Designing a minibinder against an AIG2-like protein from Peptoniphilus

A proline, set between two glycines in a loop, marks one edge of the site studied on this AIG2-like family protein from Peptoniphilus. Beside it lie strands bearing leucines, isoleucines, a lysine and a glutamate. Every structure and binding outcome described here comes from computation rather than experiment.

The target sequence, possibly one domain of the protein: MKKYIAYGSNINVEWMKETCPGSELLGSGYILNAKLLFRGKGYLNLVLGPGYGKVPVSIWNISEENERALDNYEEYPSYYVKKNILVLGDKGIEEGMVYVMTDEFKDIKKAPEDFYVKRVLDGFEQMSYDKKPVEDALEEICK

The starting minibinder, 73 residues long: DEEEEDEEEEKAEKAMKKALKLVLRYLENNDPEDAQQAISAMQKALQDVEDDAVYEAVKKVFKKILKIILAKQ

Here is the predicted structure of the unmutated complex.
């Protein structure tokens, strides 16, 4: 079992349970010095930098089979790669794995499709997360 | 390989020292930019380290830095 940090569509509990049957939502938290951007093929990327703000995240407990399913969904390693990150969780500082875009895709601007935005925002609503990081990313890509 | 591990350990040590210096300056002057830069240095160091022992050291220091910064705010 491994801790997986979700900042996009996999915050959506219904969607995450479909992709990763048997996964367990452990809790919530924030990533500091972070913001969200729509990049690549029109999906969210987590970007770190001093002063960027904070991004709400969900902490999932996943099996090796779940990780293989996520790898397929994220198109690892060509589209996203895996990084380790610290999260300010409700129960203390947590460590987990996060997917971030490769150098090839992280700077490609493309607006998201409506279905993806809805999936992400429904997830943020389910968790009562501040939607501002997603809304800011939408403003940025739609300018 | 031992030389590669020594270089990784040295790089991680420099990042931790830089971050701790920034935290001390933050505690003295309350400049939020220093806290942000300290966190940034540790976020990068954590992502760059592959050796398990060095990784655990970076993680331990990063957790301490976060606790210090959060207690100040």
């Amino acid at each position: 079992m491994k801790k997986y940090i979700a900042y996009g569509s996999n915050i959506n509990v219904e969607w995450m349970k479909e992709t990763c049957p048997g996964s367990e939502l452990l809790g919530s938290g924030y990533i500091l010095n972070a913001k969200l951007l729509f990049r690549g093929k029109g999906y969210l990327n987590l970007v770190l930098g001093p002063g960027y703000g904070k991004v709400p995240v969900s902490i999932w407990n996943i099996s090796e089979e779940n990780e293989r399913a996520l790898d397929n969904y994220e198109e690892y390693p060509s589209y996203y790669v895996k990084k380790n990150i610290l999260v300010l969780g409700d129960k203390g500082i947590e460590e987990g794995m996060v997917y971030v875009m490769t150098d090839e895709f992280k700077d490609i601007k493309k607006a998201p499709e409506d279905f993806y935005v809805k999936r992400v925002l429904d997830g943020f609503e389910q968790m009562s997360y501040d939607k501002k990081p997603v809304e800011d990313a939408l403003e940025e890509i739609c300018k | 390989d031992e030389e590669e591990e020594d270089e990784e350990e040295e790089k991680a040590e420099k990042a931790m020292k830089k971050a701790l210096k920034l935290v001390l300056r933050y505690l003295e002057n309350n400049d939020p930019e220093d806290a942000q830069q300290a966190i940034s240095a540790m976020q990068k160091a954590l992502q760059d380290v592959e050796d398990d022992a060095v990784y655990e050291a970076v993680k331990k220091v990063f957790k301490k830095i976060l606790k210090i910064i959060l207690a100040k705010q």

The binder met the site with its second and third helices. At each step a script changed the incumbent, the best design so far, and the variant was compared with it. Changed residues always belong to the binder, and the residues they touch to the target.

1. Phe62→Met/Leu66→Phe altered helix 3, where Phe62 rested on the target's Leu86 and Leu66 on Leu86 and Ile93. The result was a large predicted loss. The variant could not be placed reliably, so its contacts are unknown. Moving the aromatic ring one turn along the helix may have spoiled the fit, although every side chain involved was hydrophobic.

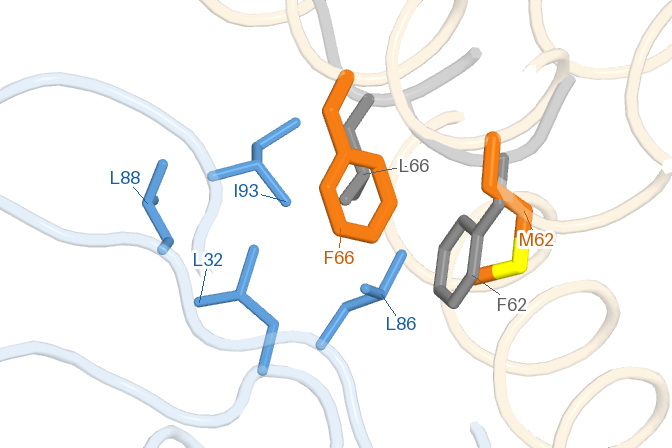
Leu66→Phe and Phe62→Met near the target's Leu32, Leu86, Leu88 and Ile93, with old side chains gray, new ones orange and target residues blue. Here and below, any dashes link polar atoms that lie close in one sampled model; the text follows the consensus of the predictions, so the two can differ.

2. Gln43→Leu/Leu46→Tyr/Leu66→Ile came next. Gln43 had hydrogen-bonded to the target's Leu32 backbone and touched Leu48, Leu46 had lain against Ile85 and Leu86, and Leu66 against Leu86 and Ile93. Predicted binding was greatly reduced, and no dependable complex emerged. Leucine cannot make the glutamine's hydrogen bond and tyrosine may have crowded the strand, but the causes could not be separated.

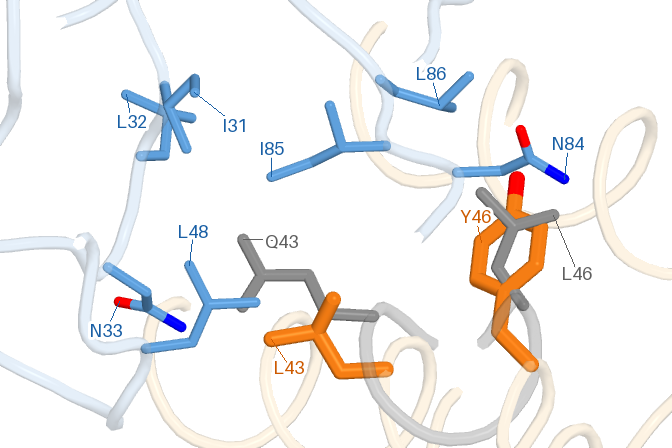
Gln43→Leu and Leu46→Tyr, laid onto the incumbent's pose near the target's Leu32, Leu48, Ile85 and Leu86.

3. In Ile39→Leu/Lys63→Arg/Leu66→Asn, the original Ile39 only grazed the target's Leu32 and Asn33, Lys63 touched Ile93, and Leu66 covered Leu86 and Ile93. The variant was predicted to bind far worse. Its position was uncertain, but a polar amide at 66, facing hydrocarbon side chains, seemed the likeliest liability.

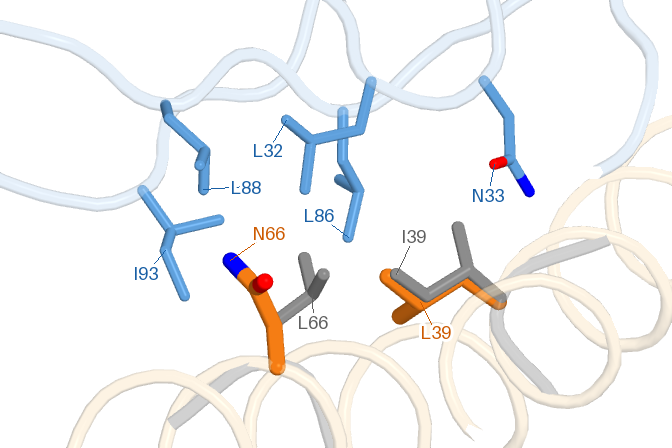
Leu66→Asn and Ile39→Leu, laid onto the incumbent's pose near the target's Leu32, Asn33, Leu86 and Ile93.

4. Gln43→Asn/Phe62→His/Lys63→Ile replaced the residue bonded to the target's Leu32 backbone and those touching Leu86 and Ile93, respectively. A large predicted loss followed. Asn43 still met Leu48 but lacked the hydrogen bond, while His62 and Ile63 kept their predecessors' partners. Elsewhere, the binder's Leu46, Tyr55 and Lys59 lost packing with Ile85, Asn84 and Glu95, in that order. The shorter amide or the more polar ring may have loosened the interface.

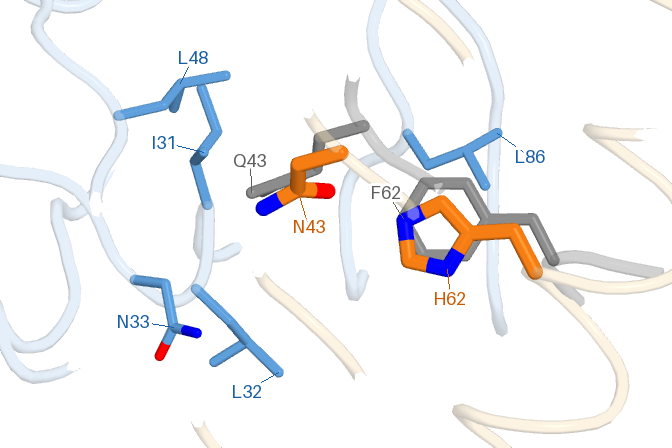
Gln43→Asn and Phe62→His near the target's Leu32, Asn33, Leu48 and Leu86.

5. Phe62→Ile/Lys63→Trp/Leu70→Trp changed the helix 3 residues that met the target's Leu86, Ile93 and Leu88, respectively. Predicted binding fell sharply, and the model gave no trustworthy arrangement. The tryptophans may have been too bulky, or isoleucine a poor substitute for the ring at 62.

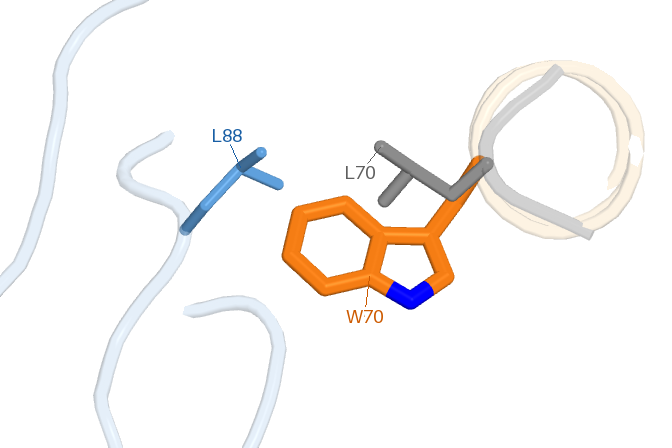
Leu70→Trp, laid onto the incumbent's pose beside the target's Leu88.

6. Leu66→Met/Leu70→Ile exchanged the leucine over the target's Leu86 and Ile93 and the one against Leu88. Predicted binding was essentially unchanged, and the starting design remained the incumbent. Both replacements kept the same partners, suggesting that this patch accepts some variation among nonpolar side chains of similar size.

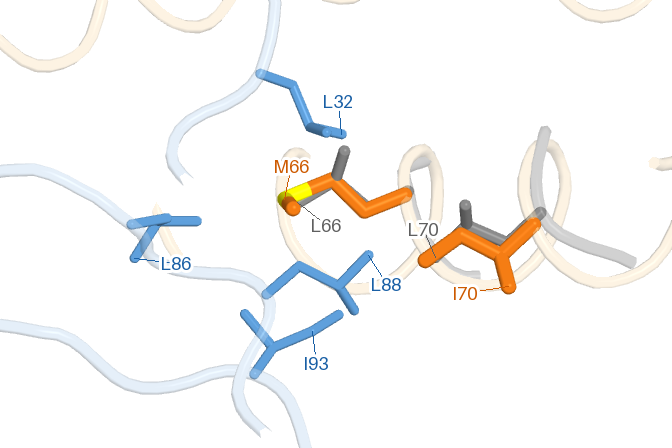
Leu66→Met and Leu70→Ile near the target's Leu86, Leu88 and Ile93.

7. Gln47→Phe/Lys63→Ile replaced a glutamine touching the target's Lys83 and a lysine touching Ile93. This brought a predicted gain, and the variant became the incumbent. Phe47 spread across Leu48, Lys83 and Ile85 and made a backbone hydrogen bond with Lys83; Ile63 stayed on Ile93, while the binder's Leu46 lost Ile85. The ring plausibly buried more nonpolar surface, although isoleucine also suits its partner and may share the credit.

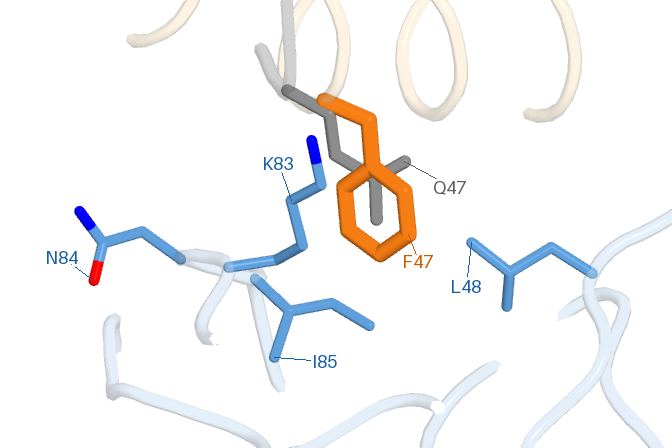
Gln47→Phe near the target's Leu48, Lys83, Asn84 and Ile85.

8. Gln36→Ile/Phe62→Tyr was made on that new background. Gln36 had lain against the target's Pro50 and Gly51, with a backbone hydrogen bond to Asn33, and Phe62 against Leu86. Predicted binding stayed about level, and neither change was kept. Ile36 retained the bond and Pro50 but not Gly51, and Tyr62 retained Leu86. The binder's Gln43 slipped off Leu48, and Leu66 off Leu86. Preserving a six-membered ring at 62 and an uncharged cover for the proline was apparently sufficient.

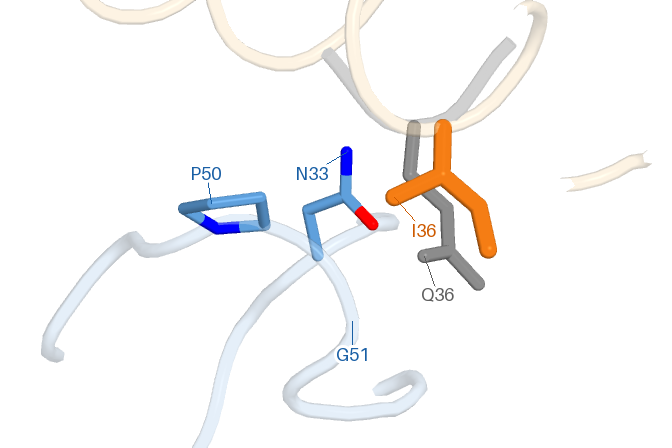
Gln36→Ile near the target's Asn33, Pro50 and Gly51.

9. Ile39→Tyr/Gln43→Tyr/Tyr55→Leu involved both binding helices. Ile39 had touched the target's Asn33, Gln43 had bonded to the Leu32 backbone and met Leu48, and Tyr55 had lain against Asn84 and Glu95, hydrogen-bonding to the latter. The design was predicted to bind much worse and found no well-defined placement. Rings on successive turns may have overfilled the space by Leu32, and Leu55 had no hydroxyl to offer the glutamate.

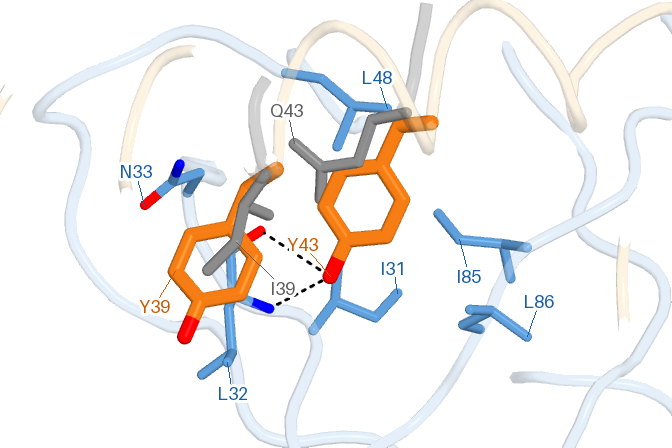
Gln43→Tyr and Ile39→Tyr near the target's Leu32, Asn33, Leu48 and Ile85.

10. Phe47→Tyr/Tyr55→Asp altered the ring over the target's Leu48, Lys83 and Ile85 and the one engaging Asn84 and Glu95. The predicted loss was large. Tyr47 kept its predecessor's contacts and reached Val100, but Asp55 held no lasting contact. The binder's Gln36 left the loops, while Gln43 gained a hydrogen bond to Asn33, Ile63 reached Leu86 and Leu70 reached Ile93. Replacing a hydrogen-bond donor with a negative charge near Glu95 was the more probable cause.

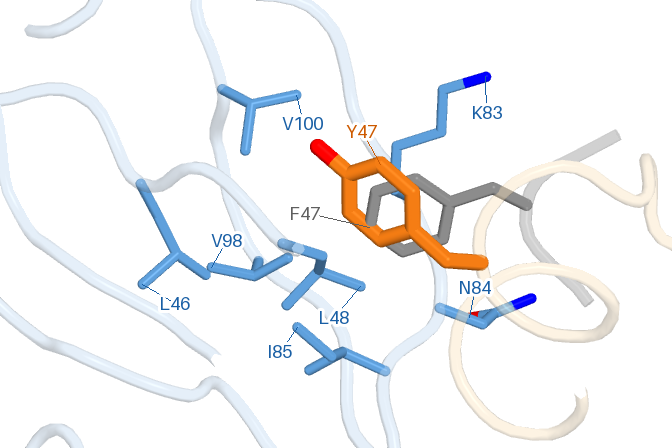
Phe47→Tyr near the target's Leu48, Lys83, Ile85 and Val100.

11. Ser40→Val/Gln43→Thr/Lys67→Glu replaced a serine on the target's Pro50, the glutamine engaging Leu32 and Leu48, and a lysine on Ile93. Predicted binding improved, and all three changes passed into a new incumbent. Val40 met Asn33, Gly49 and Pro50; Thr43 gave up the Leu32 bond but touched Leu48 and Ile85; Glu67 only brushed Ile93. The binder's Ile39 now rested on Leu32, and Gln36 leaned on Asn33, trading its hydrogen bond there for one to the Gly51 backbone. Compact, branched side chains may have seated helix 2 more snugly, though no change was tested alone.

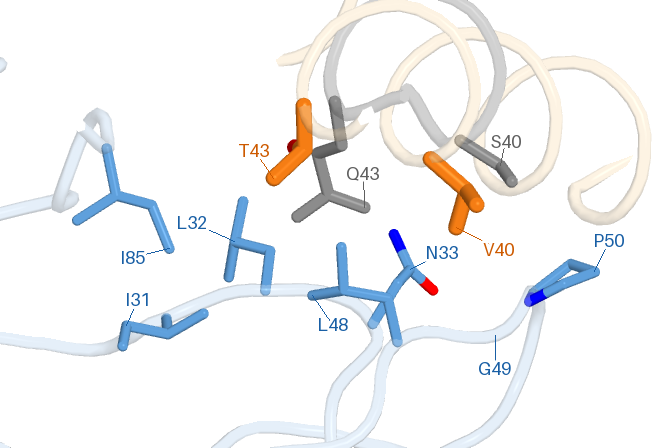
Ser40→Val and Gln43→Thr near the target's Asn33, Leu48, Gly49, Pro50 and Ile85.

12. Gln36→Asp/Val54→Ile changed that glutamine, which now touched the target's Asn33, Pro50 and Gly51, and a helix 3 valine with no persistent target contact. Predicted binding was greatly reduced, with no reliable model of the complex. Aspartate is shorter and charged, and may have been poorly accommodated against the proline and neighbouring backbone.

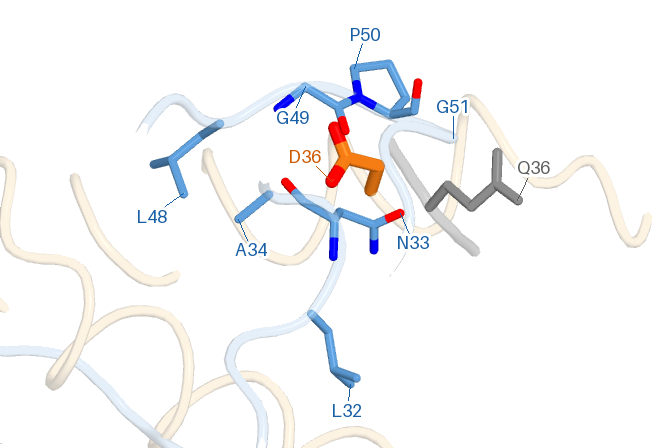
Gln36→Asp, laid onto the incumbent's pose near the target's Asn33, Leu48, Pro50 and Gly51.

13. Glu13→Asp/Gln36→Asp paired the same change at the loop-binding glutamine with one in helix 1, where Glu13 made no steady contact. This variant was predicted to bind far worse, and its placement was unresolved. Because the change at 13 was conservative and outside the interface, suspicion fell on Asp36.

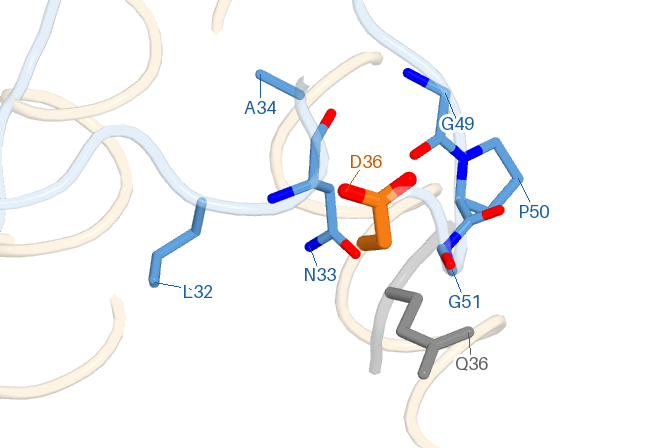
Gln36→Asp, laid onto the incumbent's pose near the target's Asn33, Gly49, Pro50 and Gly51.

14. Glu7→Ala/Gln36→Asp combined a helix 1 position lacking regular target contact with the residue bonded to the target's Gly51. The outcome was a large predicted loss, without a settled pose. Three different companion changes had now given the same result, strongly implicating Asp36. Since isoleucine had been tolerated earlier, charge probably mattered more than the missing amide.

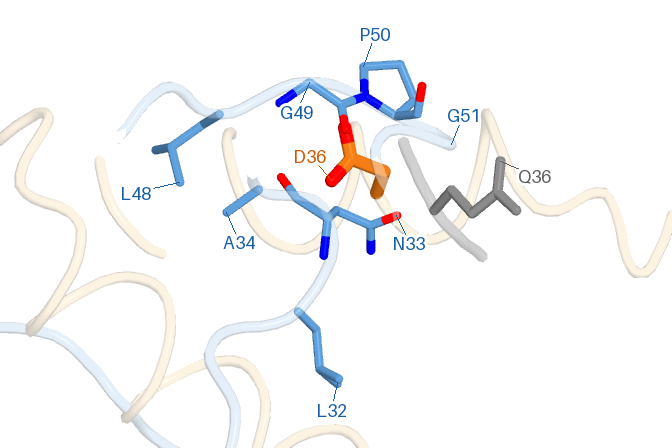
Gln36→Asp, laid onto the incumbent's pose near the target's Leu32, Asn33, Pro50 and Gly51.

15. Ile39→Leu/Val40→Leu/Thr43→Ala reshaped helix 2, where Ile39 met the target's Leu32, Val40 met Asn33, Gly49 and Pro50, and Thr43 met Leu48 and Ile85. Predicted binding dropped steeply. Leu40 added Leu48, but Leu39 only skimmed Leu32 and Asn33, and Ala43 scarcely reached Leu48. The binder's Gln36 lost its packing on Asn33 and Pro50 and its Gly51 bond, regaining the backbone bond to Asn33. The longer Leu40 may have displaced the helix while alanine left a gap.

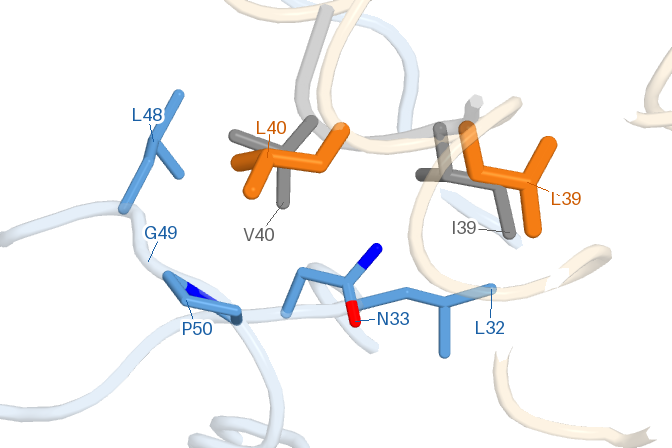
Val40→Leu and Ile39→Leu near the target's Leu32, Asn33, Leu48, Gly49 and Pro50.

16. Leu46→Ser/Phe47→Ile/Leu70→Tyr replaced a leucine then touching the target's Ile85 and Leu86, the ring spanning Leu48 and Lys83 to Ile85, and the leucine on Leu88. A large predicted loss resulted, and the binder could not be positioned with confidence. Smaller residues at 46 and 47 probably uncovered nonpolar surface, though Tyr70 may also have fitted poorly.

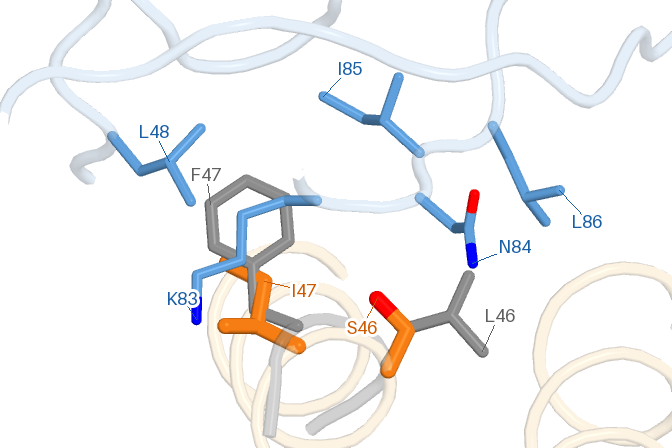
Phe47→Ile and Leu46→Ser, laid onto the incumbent's pose near the target's Leu48, Lys83, Ile85 and Leu86.

The best design was that of step 11, carrying Ser40→Val/Gln43→Thr/Gln47→Phe/Lys63→Ile/Lys67→Glu. Its interface was modelled with confidence, and it was predicted to bind far better than the start.

Its sequence: DEEEEDEEEEKAEKAMKKALKLVLRYLENNDPEDAQQAIVAMTKALFDVEDDAVYEAVKKVFIKILEIILAKQ

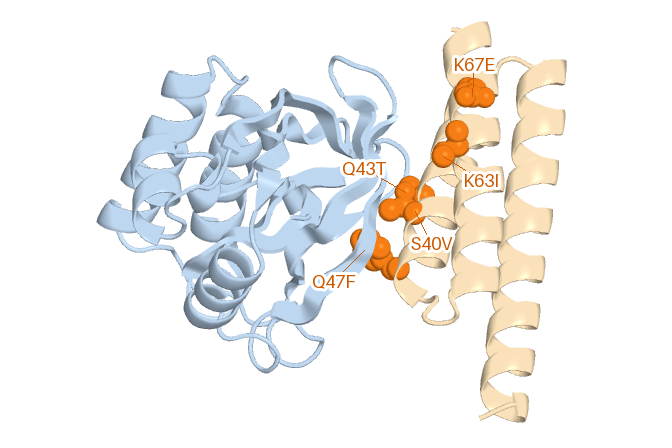
The whole final complex, with the target pale blue, the binder pale orange and side chains that differ from the start as orange spheres.

On helix 2, the predictions favored an uncharged residue at 36 against the target's Pro50 loop, compact branched residues at 39, 40 and 43 (Ile, Val and Thr), leucine at 46 on Ile85 and Leu86, and phenylalanine at 47 across Leu48, Lys83 and Ile85. On helix 3, they favored Tyr55 and Lys59, which offered the target's Glu95 a hydrogen bond and a salt bridge, phenylalanine or tyrosine at 62 over Leu86, and medium-sized nonpolar residues at 63, 66 and 70 against Leu86, Leu88 and Ile93.

The predictions argued most clearly against aspartate at 36. They also disfavored removing Tyr55, placing small polar residues at 46 or 66, and introducing large rings at 39, 43, 46, 63, 66 or 70, although those changes were tried only in combination with others.